A phenylalanine, carried on a loop beside a lysine, was the only aromatic residue in the site studied here on an anti-sigma factor antagonist from Balneolaceae. Around it lay polar and glycine-rich loops and a partly hydrophobic helical surface. The binder was an antibody Fv, with its heavy chain (HC) and light chain (LC) each numbered sequentially. All structures were computed, and every effect came from comparing predicted interfaces, not from measurement.

Target sequence: MKYTIKEQFNCVIIKLKGNVMGGPGAEQFREDLHDLIEQDKTNVIVNLGKVKFINSSGLGIIIGALTTMRKAGGNLIICEADKKIENLLMITQLVSVFQHYRTEKEAIEHYQEG

Starting design: VH: QVQLVQSGAEVKKPGASVKVSCKASGYTFTDKLFHWVRQAPGQGLEYMGWIIFYIGPANYAQKFQGRVTMTRDTSISTVYMEVRRLRSDDTAVYYCATQLDDNSVWGQGTLVTVSS VL: DIVMTQSPSSLSASVGDRVTITCRASQNVYNFLHWYQHEPGKAPKLLIYATDNLQGGVTSRFSGSGSGTDFTLTISTLQPEDFATYYCLQDYDILPTFGGGTKVDIK

Computed backbone of the complex, before any changes:
Amino acid sequence: MKYTIKEQFNCVIIKLKGNVMGGPGAEQFREDLHDLIEQDKTNVIVNLGKVKFINSSGLGIIIGALTTMRKAGGNLIICEADKKIENLLMITQLVSVFQHYRTEKEAIEHYQEG
Amino acid sequence: QVQLVQSGAEVKKPGASVKVSCKASGYTFTDKLFHWVRQAPGQGLEYMGWIIFYIGPANYAQKFQGRVTMTRDTSISTVYMEVRRLRSDDTAVYYCATQLDDNSVWGQGTLVTVSS
Amino acid sequence: DIVMTQSPSSLSASVGDRVTITCRASQNVYNFLHWYQHEPGKAPKLLIYATDNLQGGVTSRFSGSGSGTDFTLTISTLQPEDFATYYCLQDYDILPTFGGGTKVDIK
């Protein structure tokens, strides 16, 4: 899996790209999350707008990120999921697990309200 | 390093239920999906379904929908798979796994024998 | 469900032979295809993930190739410890499926 990290004033935006699955990219992603926690940067947005596919390992990676950030006193929200990804969340019973926003701007505004 | 340790072999009669446990140790996979797979004698590997450990939702292959229930106990890092209304063709070795691609980890298997 | 068809269902080969096993998906699974080795009495062991990535700790005698619907596992120089059944697995769909397996017997 591939991704970029962009820091905003009150949150960190992680934009996932392509296929979200197991492999070296997933290991690096977990390491980067721990680095963010060490910096006390635990308000995370995962932007799914460039994601093509998510397999079962990919779901585990995103859920692992959510629970890791919540355990650290922060949160993880998602944005820009297309219809395919929204359907994936519905059939896997994850619609109520994630706070999701249609746009990245709306997701950023979520953290600005605190 | 991660290990998955499953409960011991069981012998059941048709119509009964069986509940197999799978405990994670060594490294916590509390936020991962746990998969269940079985192999009947002389048959191939058959995928059954998966459960999201920390959050709880489970998803089942169509063949097993309605007869199989997957649950977990986060306090002891354990997932469970229960098969109800057992038939002789449910005789199999049942495996749990944490990942199916990179760095997959599998339990040792649990033999369930269904005989009258 | 995505149906995975393996070929052959069984084969016999000698130590040192090159062995090729194929797997065909009923629809495009892109590169979401994995190969497992399974011996009776042991847990399944991942050999190759995402078509052609060798899992850490697995001997380089194993290699994978293909894309889309047609995939191949190759054992370059068969060894006595390679006596096992081999399975392809797709996990492109939300519910993964295994191929029927290929039993490899050592002559």

Each mutant was built from, and compared with, the working design, meaning the best found up to that point. Changes came in pairs, so their individual contributions could only be inferred.

The first mutant changed HC histidine 35 to alanine (CDR-H1) and LC phenylalanine 32 to arginine (CDR-L1), and scored far below the starting design. LC Phe32 had lain against the target's Asn19, Met21, Phe53 and Asn55, whereas arginine kept only Met21. Alanine lost a faint contact with target Ser56. A flexible, charged side chain was probably a poor substitute for the flat ring.

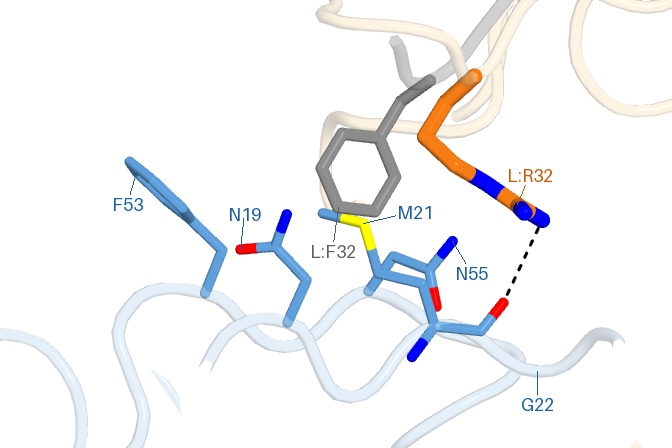
LC phenylalanine 32 to arginine near target Met21, Phe53 and Asn55, with the old side chain gray, the new one orange and target residues blue. Each close-up shows one of several predicted models, with close polar atoms joined by dashes; the text goes by what most predictions agree on, which may be fewer bonds.

Changing HC leucine 33 to tryptophan (CDR-H1) and HC isoleucine 52 to valine (CDR-H2) gave a poorer predicted binder. Tryptophan retained target Ser56 and Leu59 and added Thr92, but HC Trp50 lost Leu59. The shorter valine left target Leu94 and only grazed Ile63, which may have loosened the hydrophobic packing.

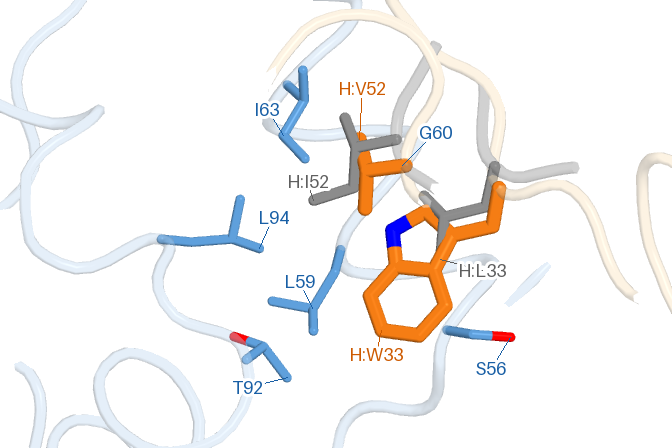
HC leucine 33 to tryptophan and isoleucine 52 to valine, with target Ser56, Leu59, Ile63 and Leu94.

HC leucine 100 to isoleucine (CDR-H3), with LC phenylalanine 32 to tyrosine, was predicted to impair binding. Position 100 remained marginal to the interface. Tyrosine lost target Phe53, and HC Asp101 lost its hydrogen bond to target Asn55, suggesting little room for an added hydroxyl.

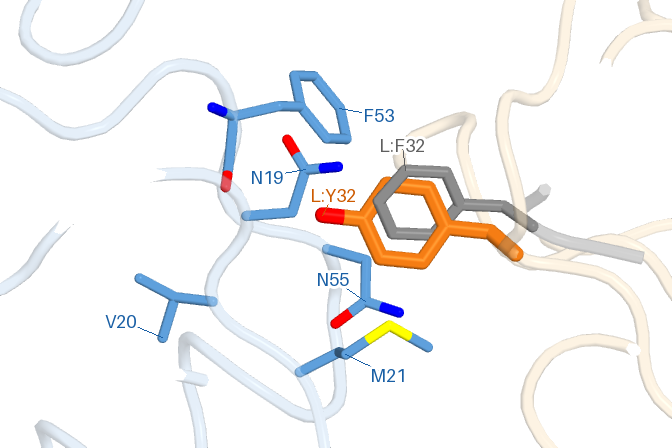
LC phenylalanine 32 to tyrosine, with target Asn19, Met21, Phe53 and Asn55.

With HC alanine 58 to glycine (CDR-H2) and LC aspartate 91 to threonine (CDR-L3), the modelled interaction became much weaker. Glycine lost the backbone hydrogen bond to target Gln93, perhaps through greater flexibility. Threonine still hydrogen-bonded to target Asn55, but neither it nor LC Phe32 packed against that residue any longer.

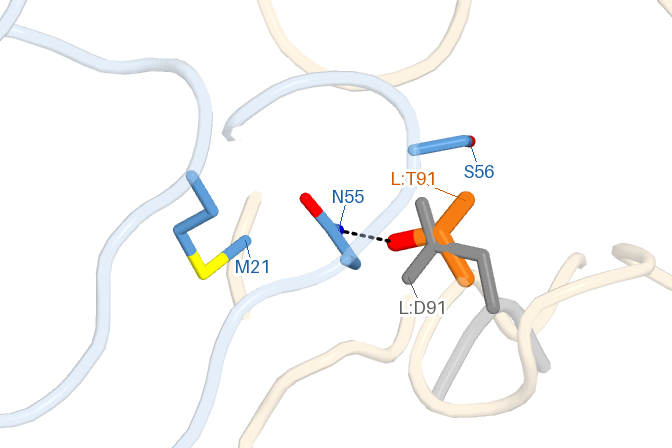
LC aspartate 91 to threonine, with target Met21, Asn55 and Ser56.

HC asparagine 59 to valine (CDR-H2), together with HC leucine 100 to serine, scored far below the working design. Valine gave up light contacts with target Ile91, Thr92 and Gln93, while serine, like leucine, merely brushed Ser57. The damage may have been indirect, since HC Ala58 lost its bond to Gln93 and HC Trp50 left Leu59.

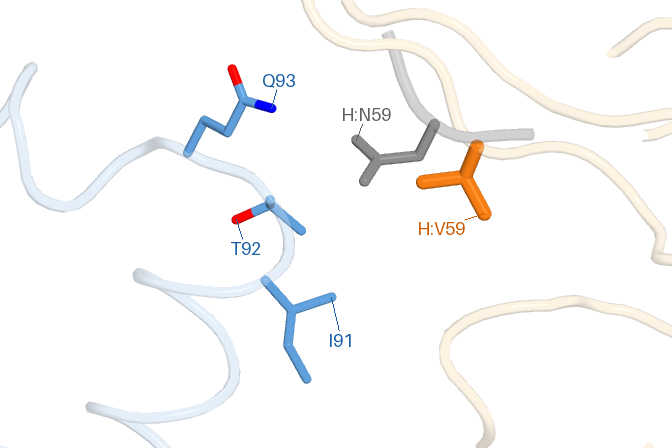
HC asparagine 59 to valine, with target Ile91, Thr92 and Gln93.

The mutant combining HC leucine 33 to asparagine and LC aspartate 91 to glycine was a much poorer predicted binder. Asparagine exchanged packing against target Ser56 and Leu59 for a hydrogen bond to the Ser56 backbone. Glycine held target Asn55 only through its backbone, and HC Asp101 and LC Phe32 also lost their hold there. The new bonds apparently could not replace this side-chain network.

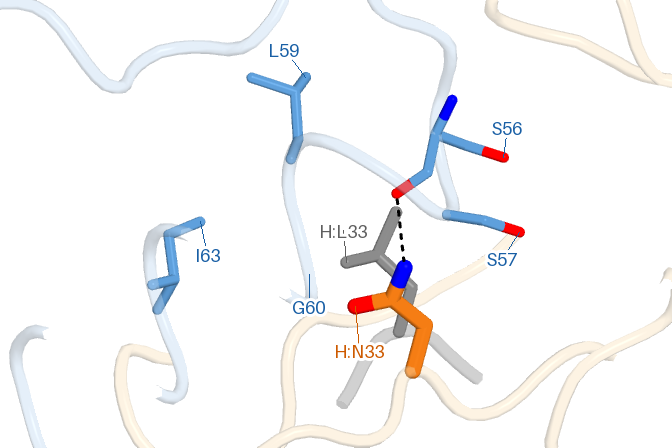
HC leucine 33 to asparagine, with target Ser56, Leu59 and Gly60.

HC isoleucine 52 to threonine and HC proline 57 to aspartate, both in CDR-H2, left predicted binding essentially unchanged. Threonine, like valine, lost target Leu94 and most contact with Ile63. Aspartate kept Gln93 and reached Leu94, possibly compensating. The HC Ala58 bond to Gln93 disappeared, so it seemed dispensable here. The starting design was retained.

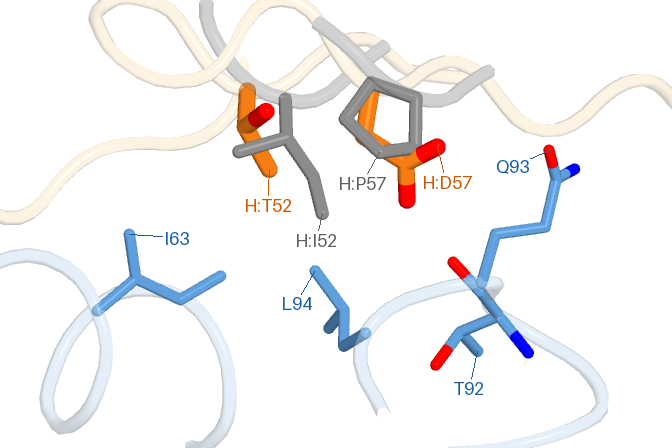
HC isoleucine 52 to threonine and proline 57 to aspartate, with target Ile63, Gln93 and Leu94.

The modelled interaction weakened with HC histidine 35 to phenylalanine and HC aspartate 101 to glutamate (CDR-H3). Phenylalanine rested against target Ser56. Glutamate preserved the hydrogen bonds to Asn55, Ser57 and the Gly22 backbone, and added packing that included Met21. These contacts did not explain the decline.

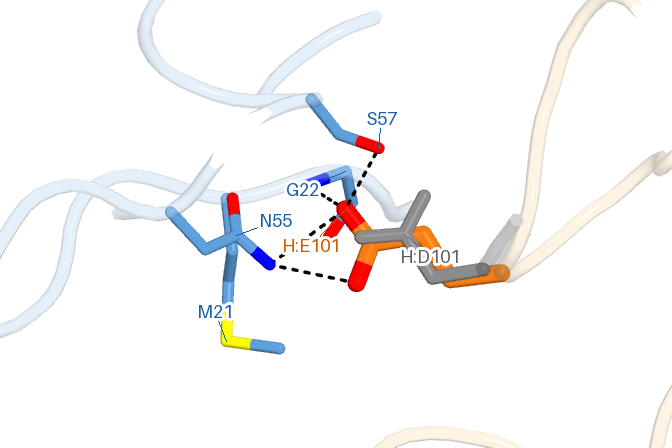
HC aspartate 101 to glutamate, with target Met21, Gly22, Asn55 and Ser57.

HC isoleucine 55 to lysine (CDR-H2), paired with LC tyrosine 49 to proline (framework), scored below the working design. Lysine kept target Val97 but lost Ile63, consistent with a charge being unwelcome on this hydrophobic patch. Proline removed glancing contacts with target Gly22, Gly23 and Pro24, and may have strained the framework.

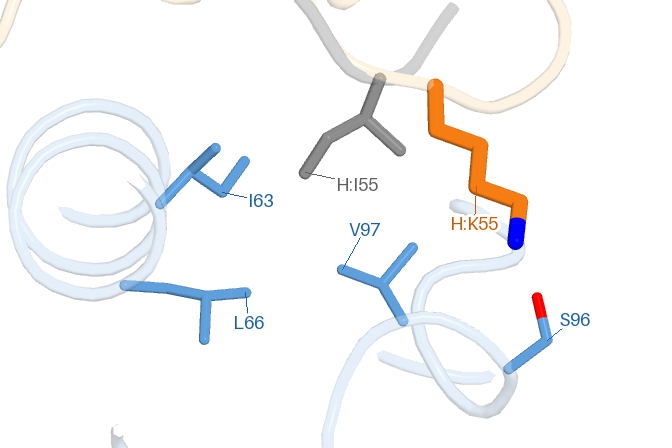
HC isoleucine 55 to lysine, with target Ile63 and Val97.

Changing HC isoleucine 52 to leucine and HC leucine 100 to phenylalanine was predicted to impair binding. Leucine still met target Ile63 and Leu94, and phenylalanine hardly reached Ser57, so the direct contacts explained little. Elsewhere, HC Ala58 lost its bond to Gln93 and LC Ile94 left Ile91, hinting at a small rearrangement.

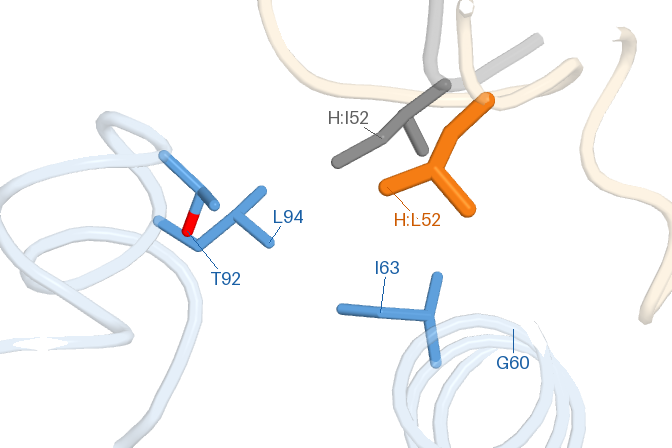
HC isoleucine 52 to leucine, with target Ile63, Thr92 and Leu94.

LC tyrosine 30 to aspartate (CDR-L1) and LC tyrosine 92 to glutamine (CDR-L3) gave a better predicted binder. Both positions stayed against target Phe53, while aspartate added a salt bridge to Lys52 and a hydrogen bond to Asn19. LC Asn31 also bonded to Asn19, and HC His35 to Ser56. The carboxylate probably complemented this polar, positively charged edge better than tyrosine had. Both changes entered the working design.

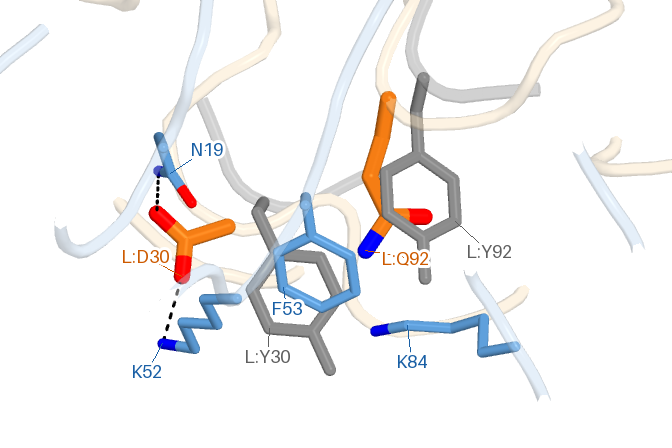
LC tyrosine 30 to aspartate and tyrosine 92 to glutamine, with target Asn19, Lys52 and Phe53.

HC aspartate 31 to tyrosine (CDR-H1), with HC aspartate 101 to asparagine, scored far below this new working design. Tyrosine turned slight contact into packing against target Arg30 and Gly64, but removed a negative charge near that arginine. Asparagine lost the hydrogen bonds to Gly22, Asn55 and Ser57, probably because an amide accepts them less well than a carboxylate.

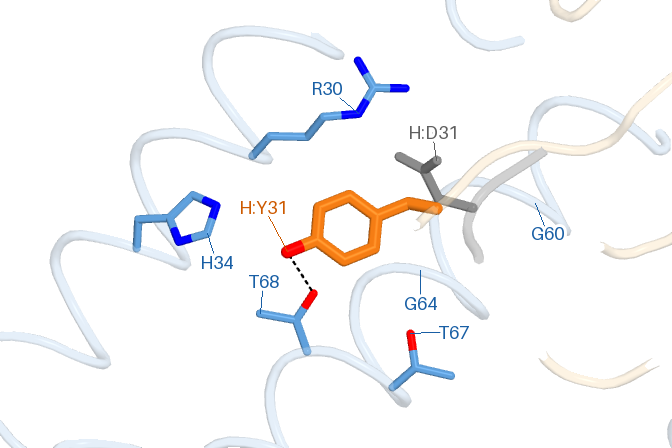
HC aspartate 31 to tyrosine, with target Arg30, Gly60 and Gly64.

The modelled interaction grew stronger with HC aspartate 102 to tyrosine (CDR-H3) and LC glutamine 92 to phenylalanine. Tyrosine gave up a hydrogen bond to the target's Gly23 backbone but covered Gly22, Gly23 and now Pro24. Glycine and proline offer surfaces on which a ring can lie closely, which may have helped. Phenylalanine restored an aromatic partner for target Phe53. Both changes were carried forward.

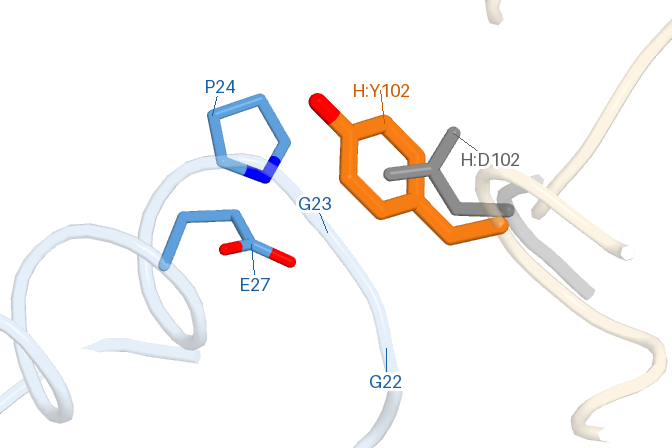
HC aspartate 102 to tyrosine, with target Gly22, Gly23, Pro24 and Glu27.

HC proline 57 to isoleucine and LC threonine 51 to valine (CDR-L2) scored level with the working design and were not kept. Isoleucine added target Leu94 to the Gln93 contact, as aspartate had, while LC position 51 made no stable contact in either form.

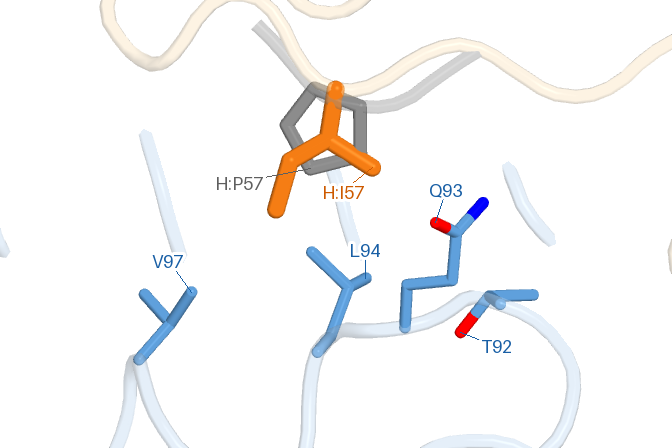
HC proline 57 to isoleucine, with target Thr92, Gln93 and Leu94.

HC tyrosine 102 to leucine, with LC aspartate 30 to glutamine, was predicted to impair binding severely. Leucine kept target Gly23 and Pro24 but lost Gly22. Glutamine still bonded to Asn19, but lost the Lys52 salt bridge and the Phe53 contact. The result supported a role for the ring, the charge or both.

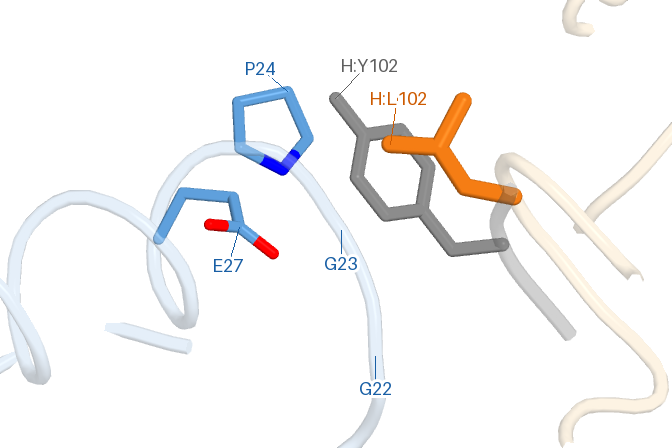
HC tyrosine 102 to leucine, with target Gly22, Gly23 and Pro24.

HC threonine 30 to aspartate and HC leucine 33 to isoleucine, both in CDR-H1, made no appreciable difference to predicted binding and were not adopted. Aspartate traded packing against target Lys71 and a backbone hydrogen bond to Thr67 for a salt bridge to Lys71, apparently an even exchange. Isoleucine met Ser56 and Gly60 just as leucine did in the working design.

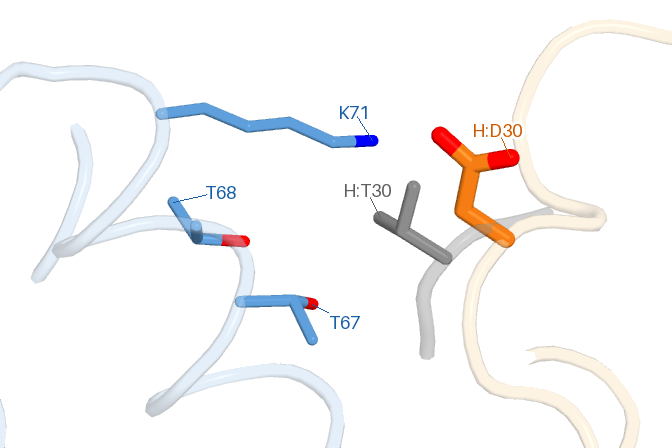
HC threonine 30 to aspartate, with target Thr67, Thr68 and Lys71.

The best design overall thus differed from the start by LC tyrosine 30 to aspartate, LC tyrosine 92 to phenylalanine and HC aspartate 102 to tyrosine. It was a better predicted binder than the starting design, and its interface was modelled with confidence.

Final design: VH: QVQLVQSGAEVKKPGASVKVSCKASGYTFTDKLFHWVRQAPGQGLEYMGWIIFYIGPANYAQKFQGRVTMTRDTSISTVYMEVRRLRSDDTAVYYCATQLDYNSVWGQGTLVTVSS VL: DIVMTQSPSSLSASVGDRVTITCRASQNVDNFLHWYQHEPGKAPKLLIYATDNLQGGVTSRFSGSGSGTDFTLTISTLQPEDFATYYCLQDFDILPTFGGGTKVDIK

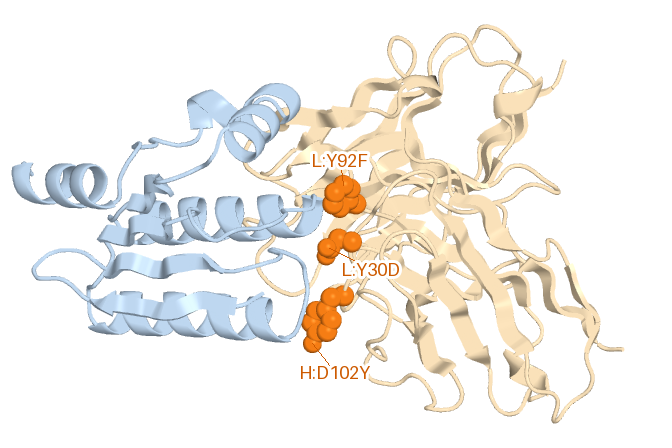
The final complex, with the target pale blue, the binder pale orange and side chains that differ from the start as orange spheres.

Taken together, the predictions favored phenylalanines at LC 32 and 92 beside target Phe53, an aspartate at LC 30 facing Lys52 and Asn19, and a tyrosine at HC 102 over the glycine-proline stretch. Target Asn55 was best served by aspartates at HC 101 and LC 91. On the helical surface, they favored a medium aliphatic residue at HC 33 and hydrophobic packing by HC Trp50, Ile52, Ile55 and LC Ile94. HC 30 and 57 tolerated substitution, but an extra contact or salt bridge there brought no net predicted gain. With the caveat that changes were paired, the predictions argued against neutralizing the aspartates at HC 101, LC 30 and LC 91, placing positive charge at LC 32 or HC 55, putting a bulky or polar residue at HC 33, and replacing HC His35 or Leu100 despite their slight contact with the target.